The target was the protein activator of the interferon-induced protein kinase EIF2AK2, or more exactly a short stretch of it that may represent a single domain. The binder was an antibody Fv.

Target sequence: MQSTPFSGFCSLGKMITAKPGKTPIQVLHEYGMKTKNIPVYECERSDVQIHVPTFTFRVTVGDITCTGEGTSKKLAKHRAAEAAIHILKANASI

Starting design: VH: QVQLVQSGAEVRKPGASVKVSCKASGDPISVFGVSWVRQAPGQGLEWMGGIFAFFGEINYAQAFQGRVTITANESTSTAYMELSSLRSEDTAIYYCARVNQPTVSFAYWGAGTLVTVSS VL: DIQMTQSPSTLSASIGDRVTITCRASEGFDYYFAWYQQKPGKAPKLLIYKASNLASGAPSRFSGSGSGTDFTLTISSLQPDDFATYYCQQKYGKKVTFGGGTKLEIK

Computed backbone of the complex, before any changes:
């Protein structure tokens, strides 16, 4: 069991806040509504080992697919959303 | 299909400013990146900067930092590029282009706006 | 920052020739590498993205290759419509850089 890095730039691991006062999941949802590409989240795997459970979520928004890992499903979804926002902003920031 | 319609040709004197518009049809201007690229007569393409209004991101090429201002108006679906302190070397065709994410390639271009700077 | 060296600056060729244009980047990533065609008085047209992916509407005689610092655009059999200027493009960080261009002329 392990997290599988998604191809491309989606699993950069960097925490990114796209808008003040909103979570990455909220920001990505608003973007999806404006573009009619509502984000779809799927749990790719869960690794419930004795000491530290690991969850991997995939988010798809339009042509972009990213993953996130975390010790909870909520954290994994949050990180997947952060990765997607980072990719959407690629030409505007690092 | 996406179209980018640019404002008409401009003539300016050195020291003046010019503001070029780029109106998007189809998707709202705020939900994609817009880049500005110029081309002086007989010369290559030169990236000036860009904006991604939904995320509030604006970046300028170093050569234009301090002289260029890029903005967008979501209600009119229009991006703007303003270049100040014009010189004769700024005579060029100015293009806007839609940035394809995530590859940062430009599949959709405006037809260009000729800006002529002469005394 | 990024240096983009495109060669040759001018290339003369005949209809039916195999043509190769090169671009050397000091740094970059294949994912952000693209090729454009431009005819006089017209906006550039995207031909290749991600170094080797053919853009929608681009003829199949165009192909891109390369990785790291050295990239090529190939036209397998030159057609009359292919006489134009070609530009490579790279994005690194927040910046976009174009190559100096290659003017492809009829021999």
């Amino acid at each position: 069991m392990q997290s599988t890095p998604f191809s491309g730039f989606c699993s950069l691991g960097k925490m990114i806040t796209a808008k003040p006062g909103k979570t990455p999941i909220q920001v990505l949802h608003e973007y999806g509504m404006k573009t009619k590409n509502i984000p779809v989240y799927e749990c790719e795997r869960s690794d419930v080992q004795i000491h530290v459970p690991t969850f991997t979520f995939r988010v798809t928004v339009g042509d972009i697919t990213c993953t996130g890992e975390g010790t909870s499903k909520k954290l994994a979804k949050h990180r997947a959303a952060e990765a997607a926002i980072h990719i959407l902003k690629a030409n505007a920031s690092i | 299909q996406v179209q980018l319609v640019q404002s008409g040709a401009e003539v300016r004197k050195p020291g003046a400013s010019v503001k070029v518009s780029c109106k998007a049809s189809g998707d709202p201007i705020s939900v994609f990146g817009v880049s500005w690229v110029r081309q002086a007569p007989g010369q290559g393409l030169e990236w000036m900067g860009g904006i991604f209004a939904f995320f509030g991101e604006i970046n300028y090429a170093q050569a234009f930092q301090g002289r260029v201002t890029i903005t967008a108006n979501e209600s009119t679906s229009t991006a703007y590029m303003e270049l100040s302190s014009l010189r004769s070397e700024d005579t060029a065709i100015y293009y806007c282009a839609r940035v394809n994410q995530p590859t940062v390639s430009f599949a959709y271009w405006g037809a260009g706006t000729l800006v002529t700077v002469s005394s | 920052d990024i240096q983009m060296t495109q060669s040759p600056s001018t290339l003369s060729a005949s209809i039916g020739d195999r043509v190769t244009i090169t671009c050397r980047a000091s740094e970059g990533f294949d994912y952000y590498f693209a090729w454009y065609q431009q005819k006089p008085g017209k906006a550039p047209k995207l031909l290749i993205y991600k170094a080797s992916n053919l853009a929608s509407g681009a003829p199949s005689r165009f192909s891109g290759s390369g990785s790291g610092t050295d990239f090529t655009l190939t036209i397998s059999s030159l057609q009359p419509d292919d006489f134009a200027t070609y530009y490579c493009q790279q994005k690194y960080g927040k910046k976009v850089t174009f190559g100096g261009g290659t003017k492809l002329e009829i021999k």

The site lay mainly on two helical stretches of the target, one bearing Tyr31 and Lys34, the other running from Ile85 toward the end of the chain. The starting design met them chiefly through its heavy-chain loops. Antibody residues carry the prefix H: or L: and are numbered sequentially along each chain; residues without a prefix belong to the target. All structures and outcomes here were computed, and none was checked by experiment. Each mutant was made from, and compared with, the best design up to that point, called the baseline.

The first mutant, H:p.Gly50Phe, altered a CDR-H2 glycine that had no steady contact with the target. It was predicted to improve binding and became the baseline. The new ring rested against Asn91, probably filling space that glycine had left empty.

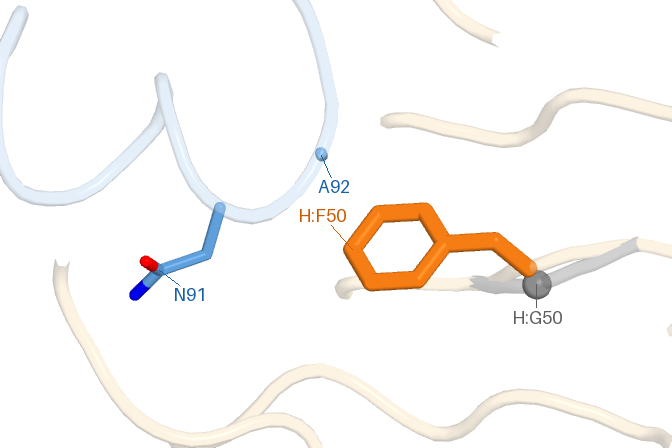
H:p.Gly50Phe near Asn91 and Ala92, with the old binder overlaid on the new pose, the old side chain gray, the new one orange and target residues blue. These views use one predicted model apiece and draw its polar contacts as dashes; the text counts only contacts that most of the models share.

In H:p.Pro102Glu/L:p.Lys91Arg, the CDR-H3 proline had touched Ile87, and the CDR-L3 lysine had hydrogen-bonded to the Ser93 backbone. Predicted affinity rose sharply, and both changes were kept. In a shifted pose, L:Arg91 bonded to the backbones of Ala90 and Asn91 and lay against Ile94. H:Ser35 bonded to the Ile94 backbone, and H:Phe50 reached Ser93 and Ile94. Arginine's multiple donors suit the exposed carbonyls at a helix end, whereas H:Glu102 sat near the like-charged Asp63. The firmer hold on the target's tail may explain the gain, though neither change was tested alone.

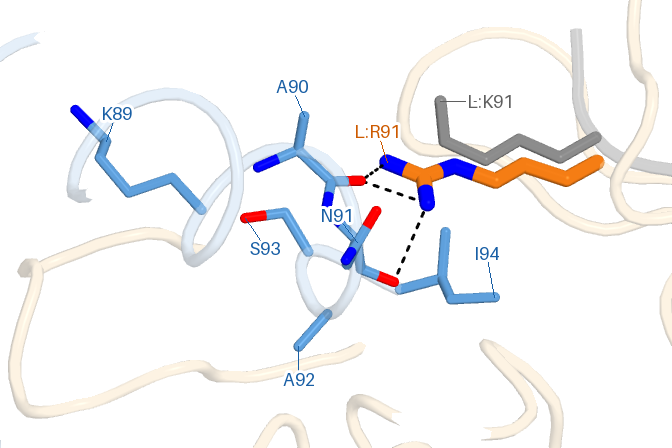
L:p.Lys91Arg beside target residues Lys89 through Ile94.

H:p.Glu57Asn/L:p.Arg91Ile replaced that arginine along with a CDR-H2 glutamate that formed a salt bridge to Lys89. The pair was predicted to be severely damaging, and the complex could not be modelled with confidence. Asparagine lacks the charge for a salt bridge and an isoleucine side chain cannot donate hydrogen bonds, so either loss could have been responsible.

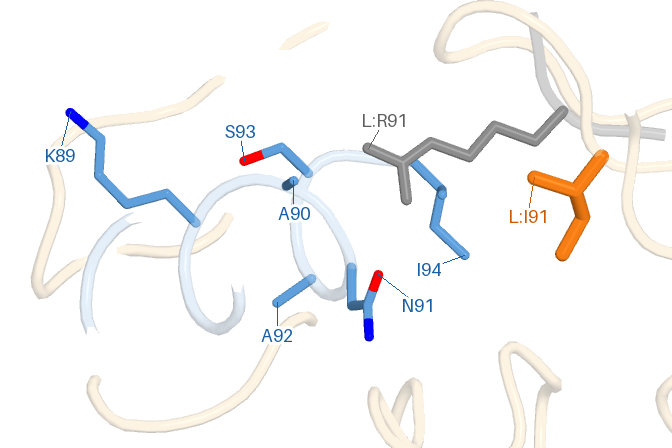
L:p.Arg91Ile with the target segment from Lys89 to Ile94.

H:p.Phe52Tyr added a hydroxyl to a CDR-H2 ring that lay against Tyr31 and Ala92. The mutant ranked lower. The tyrosine kept Ala92 but exchanged Tyr31 for Lys89, and although H:Pro28 gained Lys34, H:Val31 lost its backbone hydrogen bond to Tyr31. The hydroxyl may have been hard to accommodate in this largely nonpolar spot.

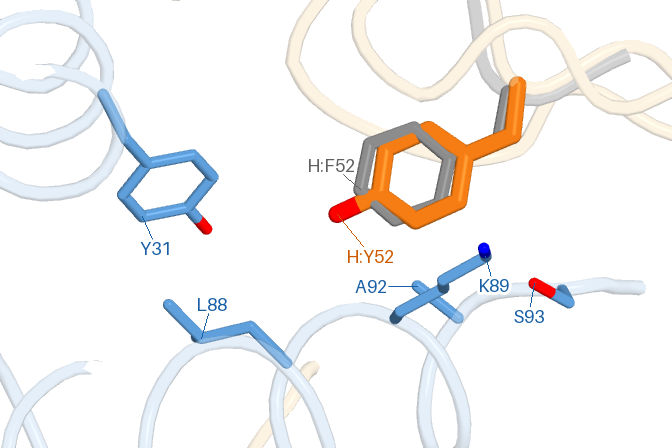
H:p.Phe52Tyr among Tyr31, Leu88, Lys89 and Ala92.

Two hydrophobic residues were exchanged in H:p.Val31Asn/H:p.Phe55Trp. The CDR-H1 valine, besides its backbone bond, touched Tyr31, Lys34 and Thr35; the CDR-H2 phenylalanine nestled among Ala18, Tyr31, Ile85, Leu88 and Lys89. Predicted affinity fell steeply, and no reliable pose emerged. Added polarity at the first position or added bulk at the second could have disturbed the fit.

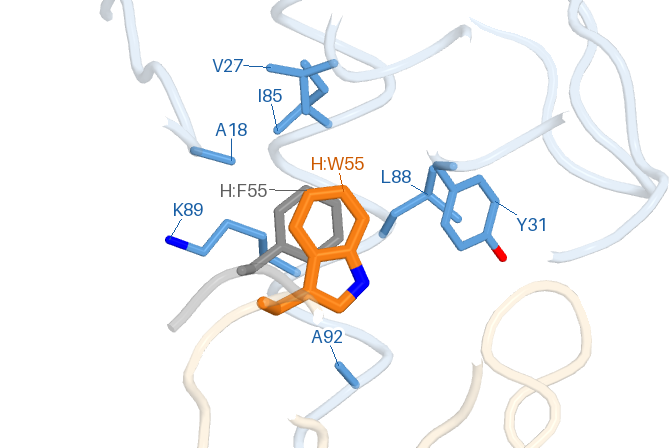
H:p.Phe55Trp with Ala18, Tyr31, Ile85, Leu88 and Lys89.

H:p.Phe50Tyr/H:p.Phe55Tyr put hydroxyls on the ring that met Ser93 and Ile94 and on the ring lodged between the helices. This was predicted to impair binding. H:Tyr50 kept its partners, but H:Tyr55 lost Tyr31 and Leu88, and gains elsewhere, including a backbone bond from H:Gly33 to Ala92, did not compensate. The contacts pointed to H:Tyr55 as the likelier cause without isolating it.

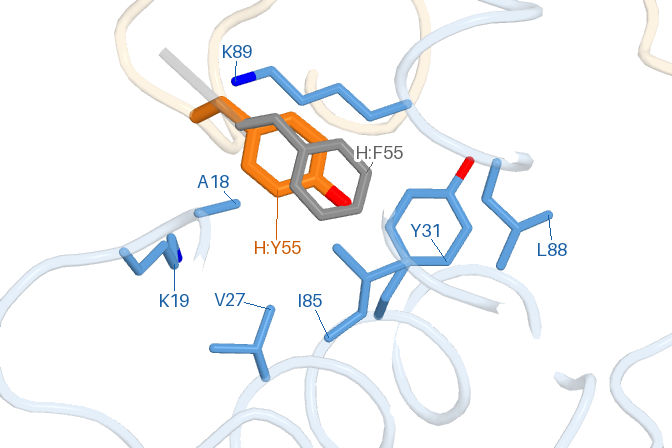
H:p.Phe55Tyr near Ala18, Tyr31, Ile85, Leu88 and Lys89.

H:p.Val31Tyr/H:p.Phe54Glu combined another change to the valine beside Tyr31 with one at a CDR-H2 ring that covered Lys19, Val27, Glu30, Tyr31 and Lys34, its backbone bonding to Lys19. The mutant ranked far lower, and its placement on the target was uncertain. Glutamate would give up a broad nonpolar surface and bring negative charge toward Glu30, while tyrosine might have crowded the valine's site.

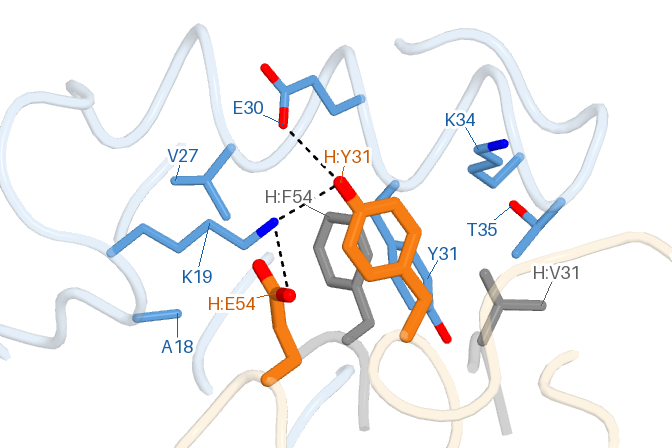
H:p.Val31Tyr/H:p.Phe54Glu facing Lys19, Val27, Glu30, Tyr31, Lys34 and Thr35.

In H:p.Ser35Thr/L:p.Val96Gly, both original residues met Ile94, the CDR-H1 serine by a hydrogen bond to its backbone and the CDR-L3 valine by side-chain contact. The combination was predicted to be advantageous and became the baseline. Each new residue only grazed the target, but framework H:Trp47 now touched Ile94 and bonded to its backbone. H:Phe50 traded Ile94 for Ala92, while L:Arg91 lost its bond to Asn91 and H:Phe54 its contact with Val27. Removing the valine may have let the tail settle between the two antibody chains, although the threonine could also have contributed.

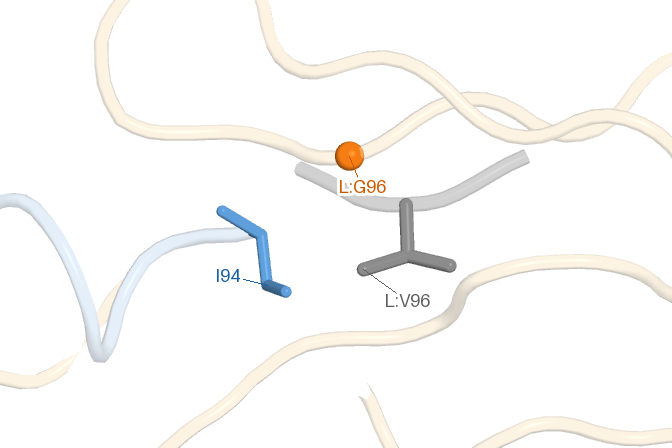
L:p.Val96Gly next to Ile94.

H:p.Asn100Asp introduced a charge at a CDR-H3 position with no lasting target contact. Predicted affinity was essentially unchanged, and the baseline stood. The aspartate also stayed clear of the target, which probably explained the indifference, though neighbouring H:Gln101 lost contact with Ile64.

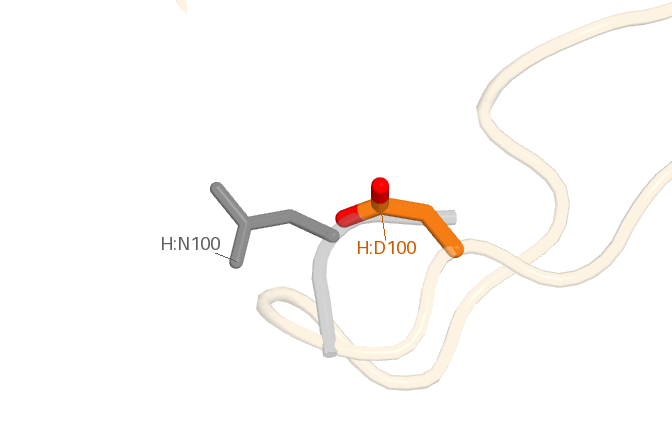
H:p.Asn100Asp, with no target residue close enough to be drawn.

H:p.Phe55Gly/H:p.Glu102His removed the ring set against Tyr31, Ile85, Leu88 and Lys89 and replaced the glutamate beside Asp63. The changes were predicted to impair binding greatly. H:His102 formed a hydrogen bond to Asp63, but the glycine merely brushed Lys89. H:Phe52 lost Tyr31, and the backbone bonds of H:Val31 and H:Phe54 disappeared. Emptying the hydrophobic site probably loosened the surrounding loops, at a cost the new bond could not repay.

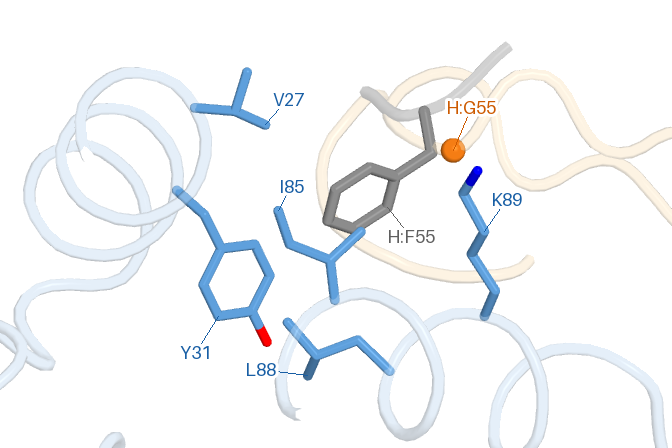
H:p.Phe55Gly amid Val27, Tyr31, Ile85, Leu88 and Lys89.

H:p.Phe50Val/H:p.Phe54Val shortened two aromatic residues, the first lying on Ala92 and Ser93, the second on Lys19, Glu30, Tyr31 and Lys34. Predicted affinity fell. H:Val50 scarcely reached Ala92, H:Val54 retained only Glu30, and H:Val31 came away from Tyr31. Valine apparently lacked the reach of phenylalanine at one or both positions.

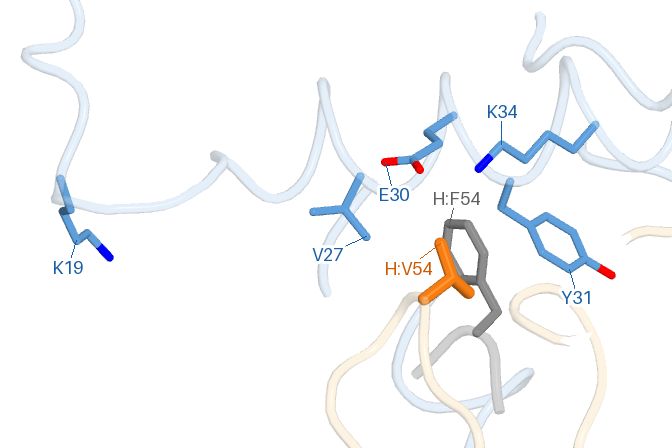
H:p.Phe54Val opposite Lys19, Val27, Glu30, Tyr31 and Lys34.

H:p.Ser105Ala took the hydroxyl from a CDR-H3 residue in marginal contact with Ile94. The change was predicted to be tolerated, without benefit, and was not kept. Alanine was equally peripheral, suggesting that the hydroxyl contributed little, though H:Val104 lost its contact with Ile94.

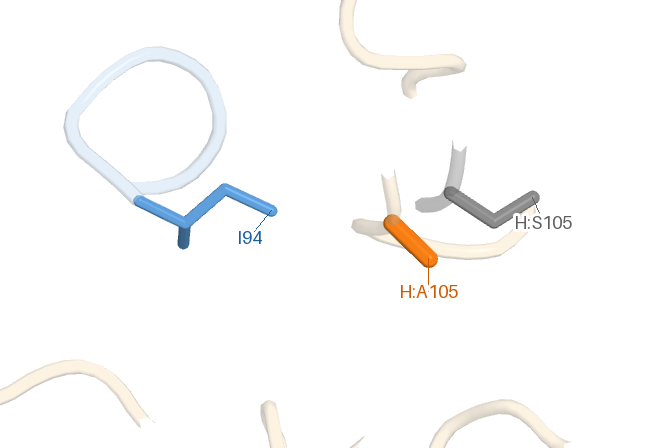
H:p.Ser105Ala near Ile94.

H:p.Gly33Ala added a methyl group in CDR-H1, where glycine had just skimmed Ala92. The mutant ranked level with the baseline, which was retained. Alanine made firmer contact with Ala92, but the pose shifted and H:Phe52 lost Lys89, so the effects may have cancelled.

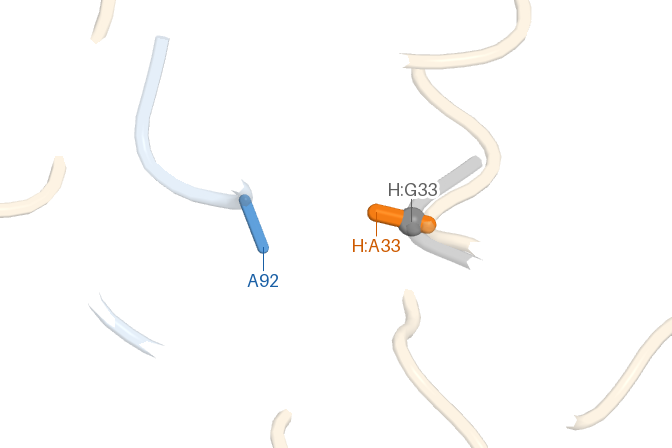
H:p.Gly33Ala beside Ala92.

Within CDR-H3, H:p.Glu102Arg/H:p.Phe106Leu reversed the charge next to Asp63 and trimmed a ring that touched Ile94. Predicted affinity hardly moved, and neither change was adopted. Arginine lay against Asp63 without forming a salt bridge, and leucine preserved the contact with Ile94. H:Thr35 and L:Gln89 gained contacts with Ile94, while H:Gln101 lost one with Asn91. Unless the two changes offset each other, the like-charge pairing had cost little.

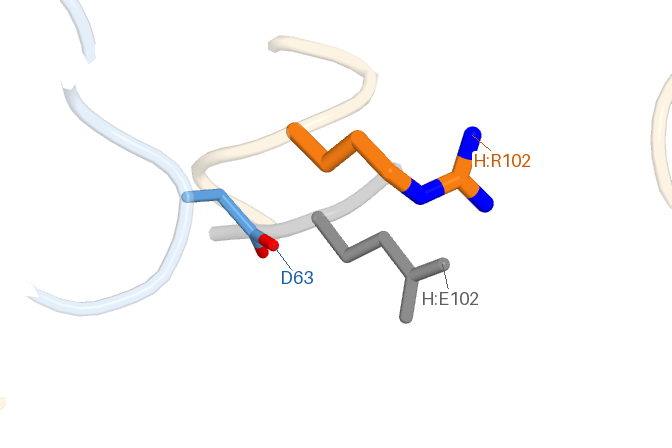
H:p.Glu102Arg alongside Asp63.

H:p.Val104Ile lengthened a CDR-H3 side chain resting on Asn91 and Ile94. It made no appreciable difference to predicted binding and was set aside. Isoleucine held the same partners, although H:Gln101 lost Ile64; there seemed to be room for the extra carbon but nothing new for it to reach.

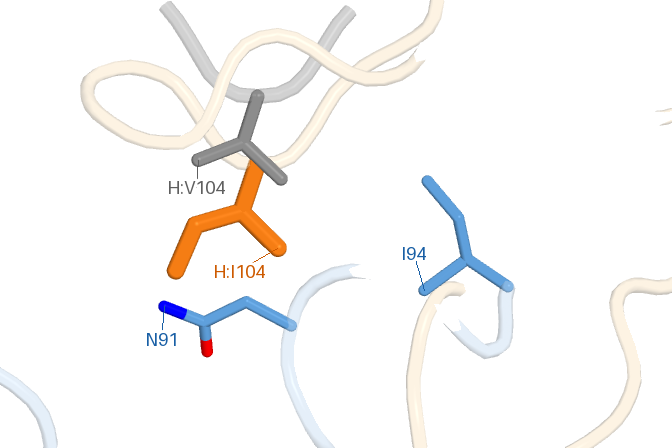
H:p.Val104Ile with Asn91 and Ile94.

H:p.Phe55Trp, now on its own, enlarged the ring enclosed by Tyr31, Ile85, Leu88 and Lys89. The mutant ranked far lower. Tryptophan reached Val27 but lost Leu88, and H:Phe52 parted from Leu88 and Lys89, while H:Thr35 and H:Phe50 gained contacts with Ile94. The indole was probably too large to seat without displacing its neighbour, and it might have sufficed to explain the earlier result with H:p.Val31Asn/H:p.Phe55Trp.

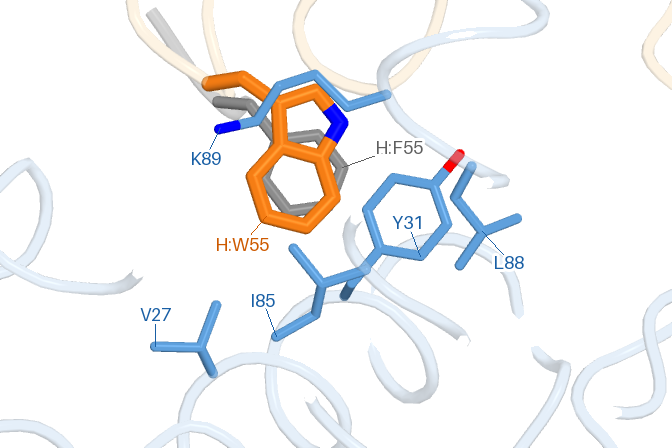
H:p.Phe55Trp among Val27, Tyr31, Ile85, Leu88 and Lys89.

H:p.Val31Thr swapped a methyl for a hydroxyl on the residue touching Tyr31, Lys34 and Thr35. This was predicted to be tolerated but no better, so valine stayed. Threonine reproduced those contacts and the backbone bond to Tyr31, suggesting that a compact, branched shape mattered more here than strict hydrophobicity.

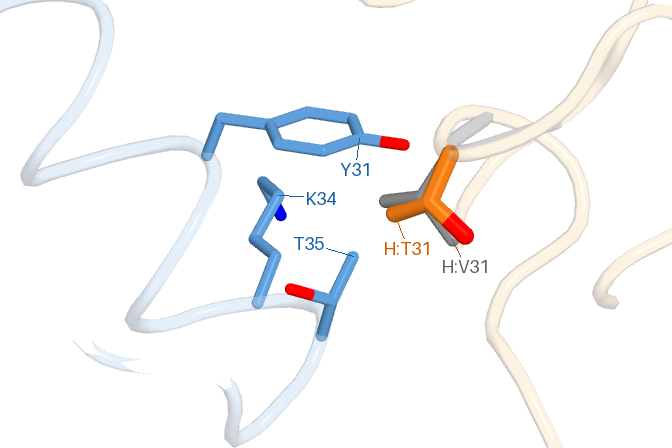
H:p.Val31Thr against Tyr31, Lys34 and Thr35.

H:p.Val104Gln placed a longer, polar side chain where valine met Asn91 and Ile94. It was predicted to be damaging. Glutamine kept Asn91 but not Ile94, and the contacts of H:Phe52 with Leu88, H:Gln101 with Ile64 and H:Glu102 with Asp63 were lost. Since isoleucine had been accepted, the position appeared to prefer a branched, nonpolar residue.

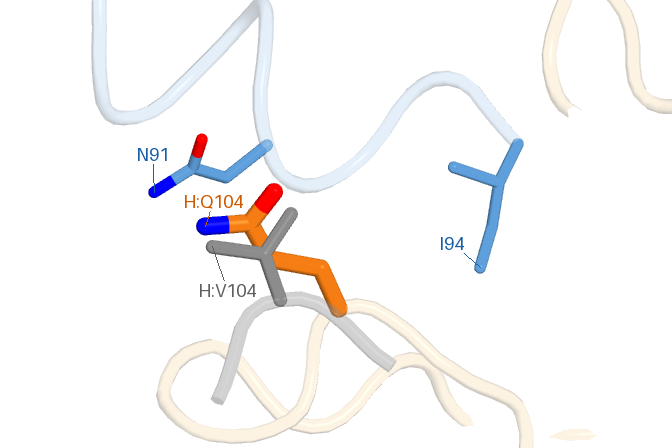
H:p.Val104Gln beside Asn91 and Ile94.

The best design overall was therefore H:p.Ser35Thr/H:p.Gly50Phe/H:p.Pro102Glu/L:p.Lys91Arg/L:p.Val96Gly. It ranked far above the starting design, and its interface was predicted with confidence.

Final design: VH: QVQLVQSGAEVRKPGASVKVSCKASGDPISVFGVTWVRQAPGQGLEWMGFIFAFFGEINYAQAFQGRVTITANESTSTAYMELSSLRSEDTAIYYCARVNQETVSFAYWGAGTLVTVSS VL: DIQMTQSPSTLSASIGDRVTITCRASEGFDYYFAWYQQKPGKAPKLLIYKASNLASGAPSRFSGSGSGTDFTLTISSLQPDDFATYYCQQRYGKKGTFGGGTKLEIK

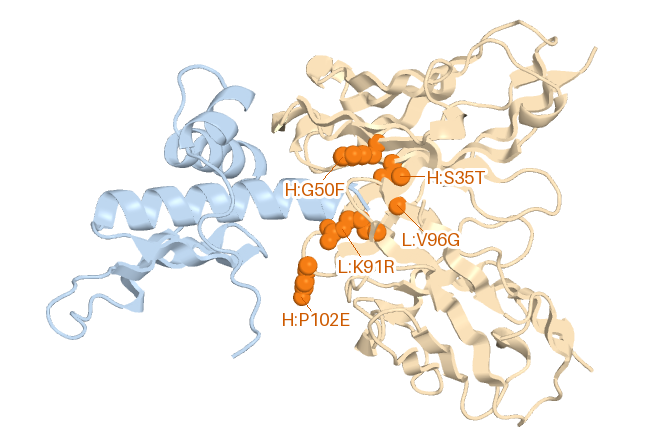
The whole final complex, with the target pale blue, the binder pale orange and the side chains that differ from the start shown as orange spheres.

The predictions favored a binder that held two regions of this target. On the helical face around Tyr31 and Leu88, they favored phenylalanines at H:52, H:54 and H:55, with a compact valine or threonine at H:31. The clearest things to avoid were tyrosine at H:52 and tryptophan at H:55, and every combination that altered H:54 or H:55 also ranked lower. Salt bridges from H:Glu57 to Lys89 and from H:Glu74 to Lys34 flanked this patch, and H:Gln101 bonded to Asn91 and the Leu88 backbone, though none of these was tested alone.

At the tail, from Ala90 to Ile94, the predictions favored phenylalanine at H:50 and valine or isoleucine, rather than glutamine, at H:104. Arginine at L:91, bonding to the target backbone, and the pairing of H:Thr35 with L:Gly96, which accompanied the approach of H:Trp47 to Ile94, were supported only in combinations. Because Ile94 ended the sequence modelled, these contacts might differ in a longer protein. Changes at H:33, H:100 and H:105 brought no predicted gain, nor did the pair that reversed the charge near Asp63. Overall, the predictions favored closely fitting nonpolar side chains on the helices, together with space and hydrogen-bond donors for the tail.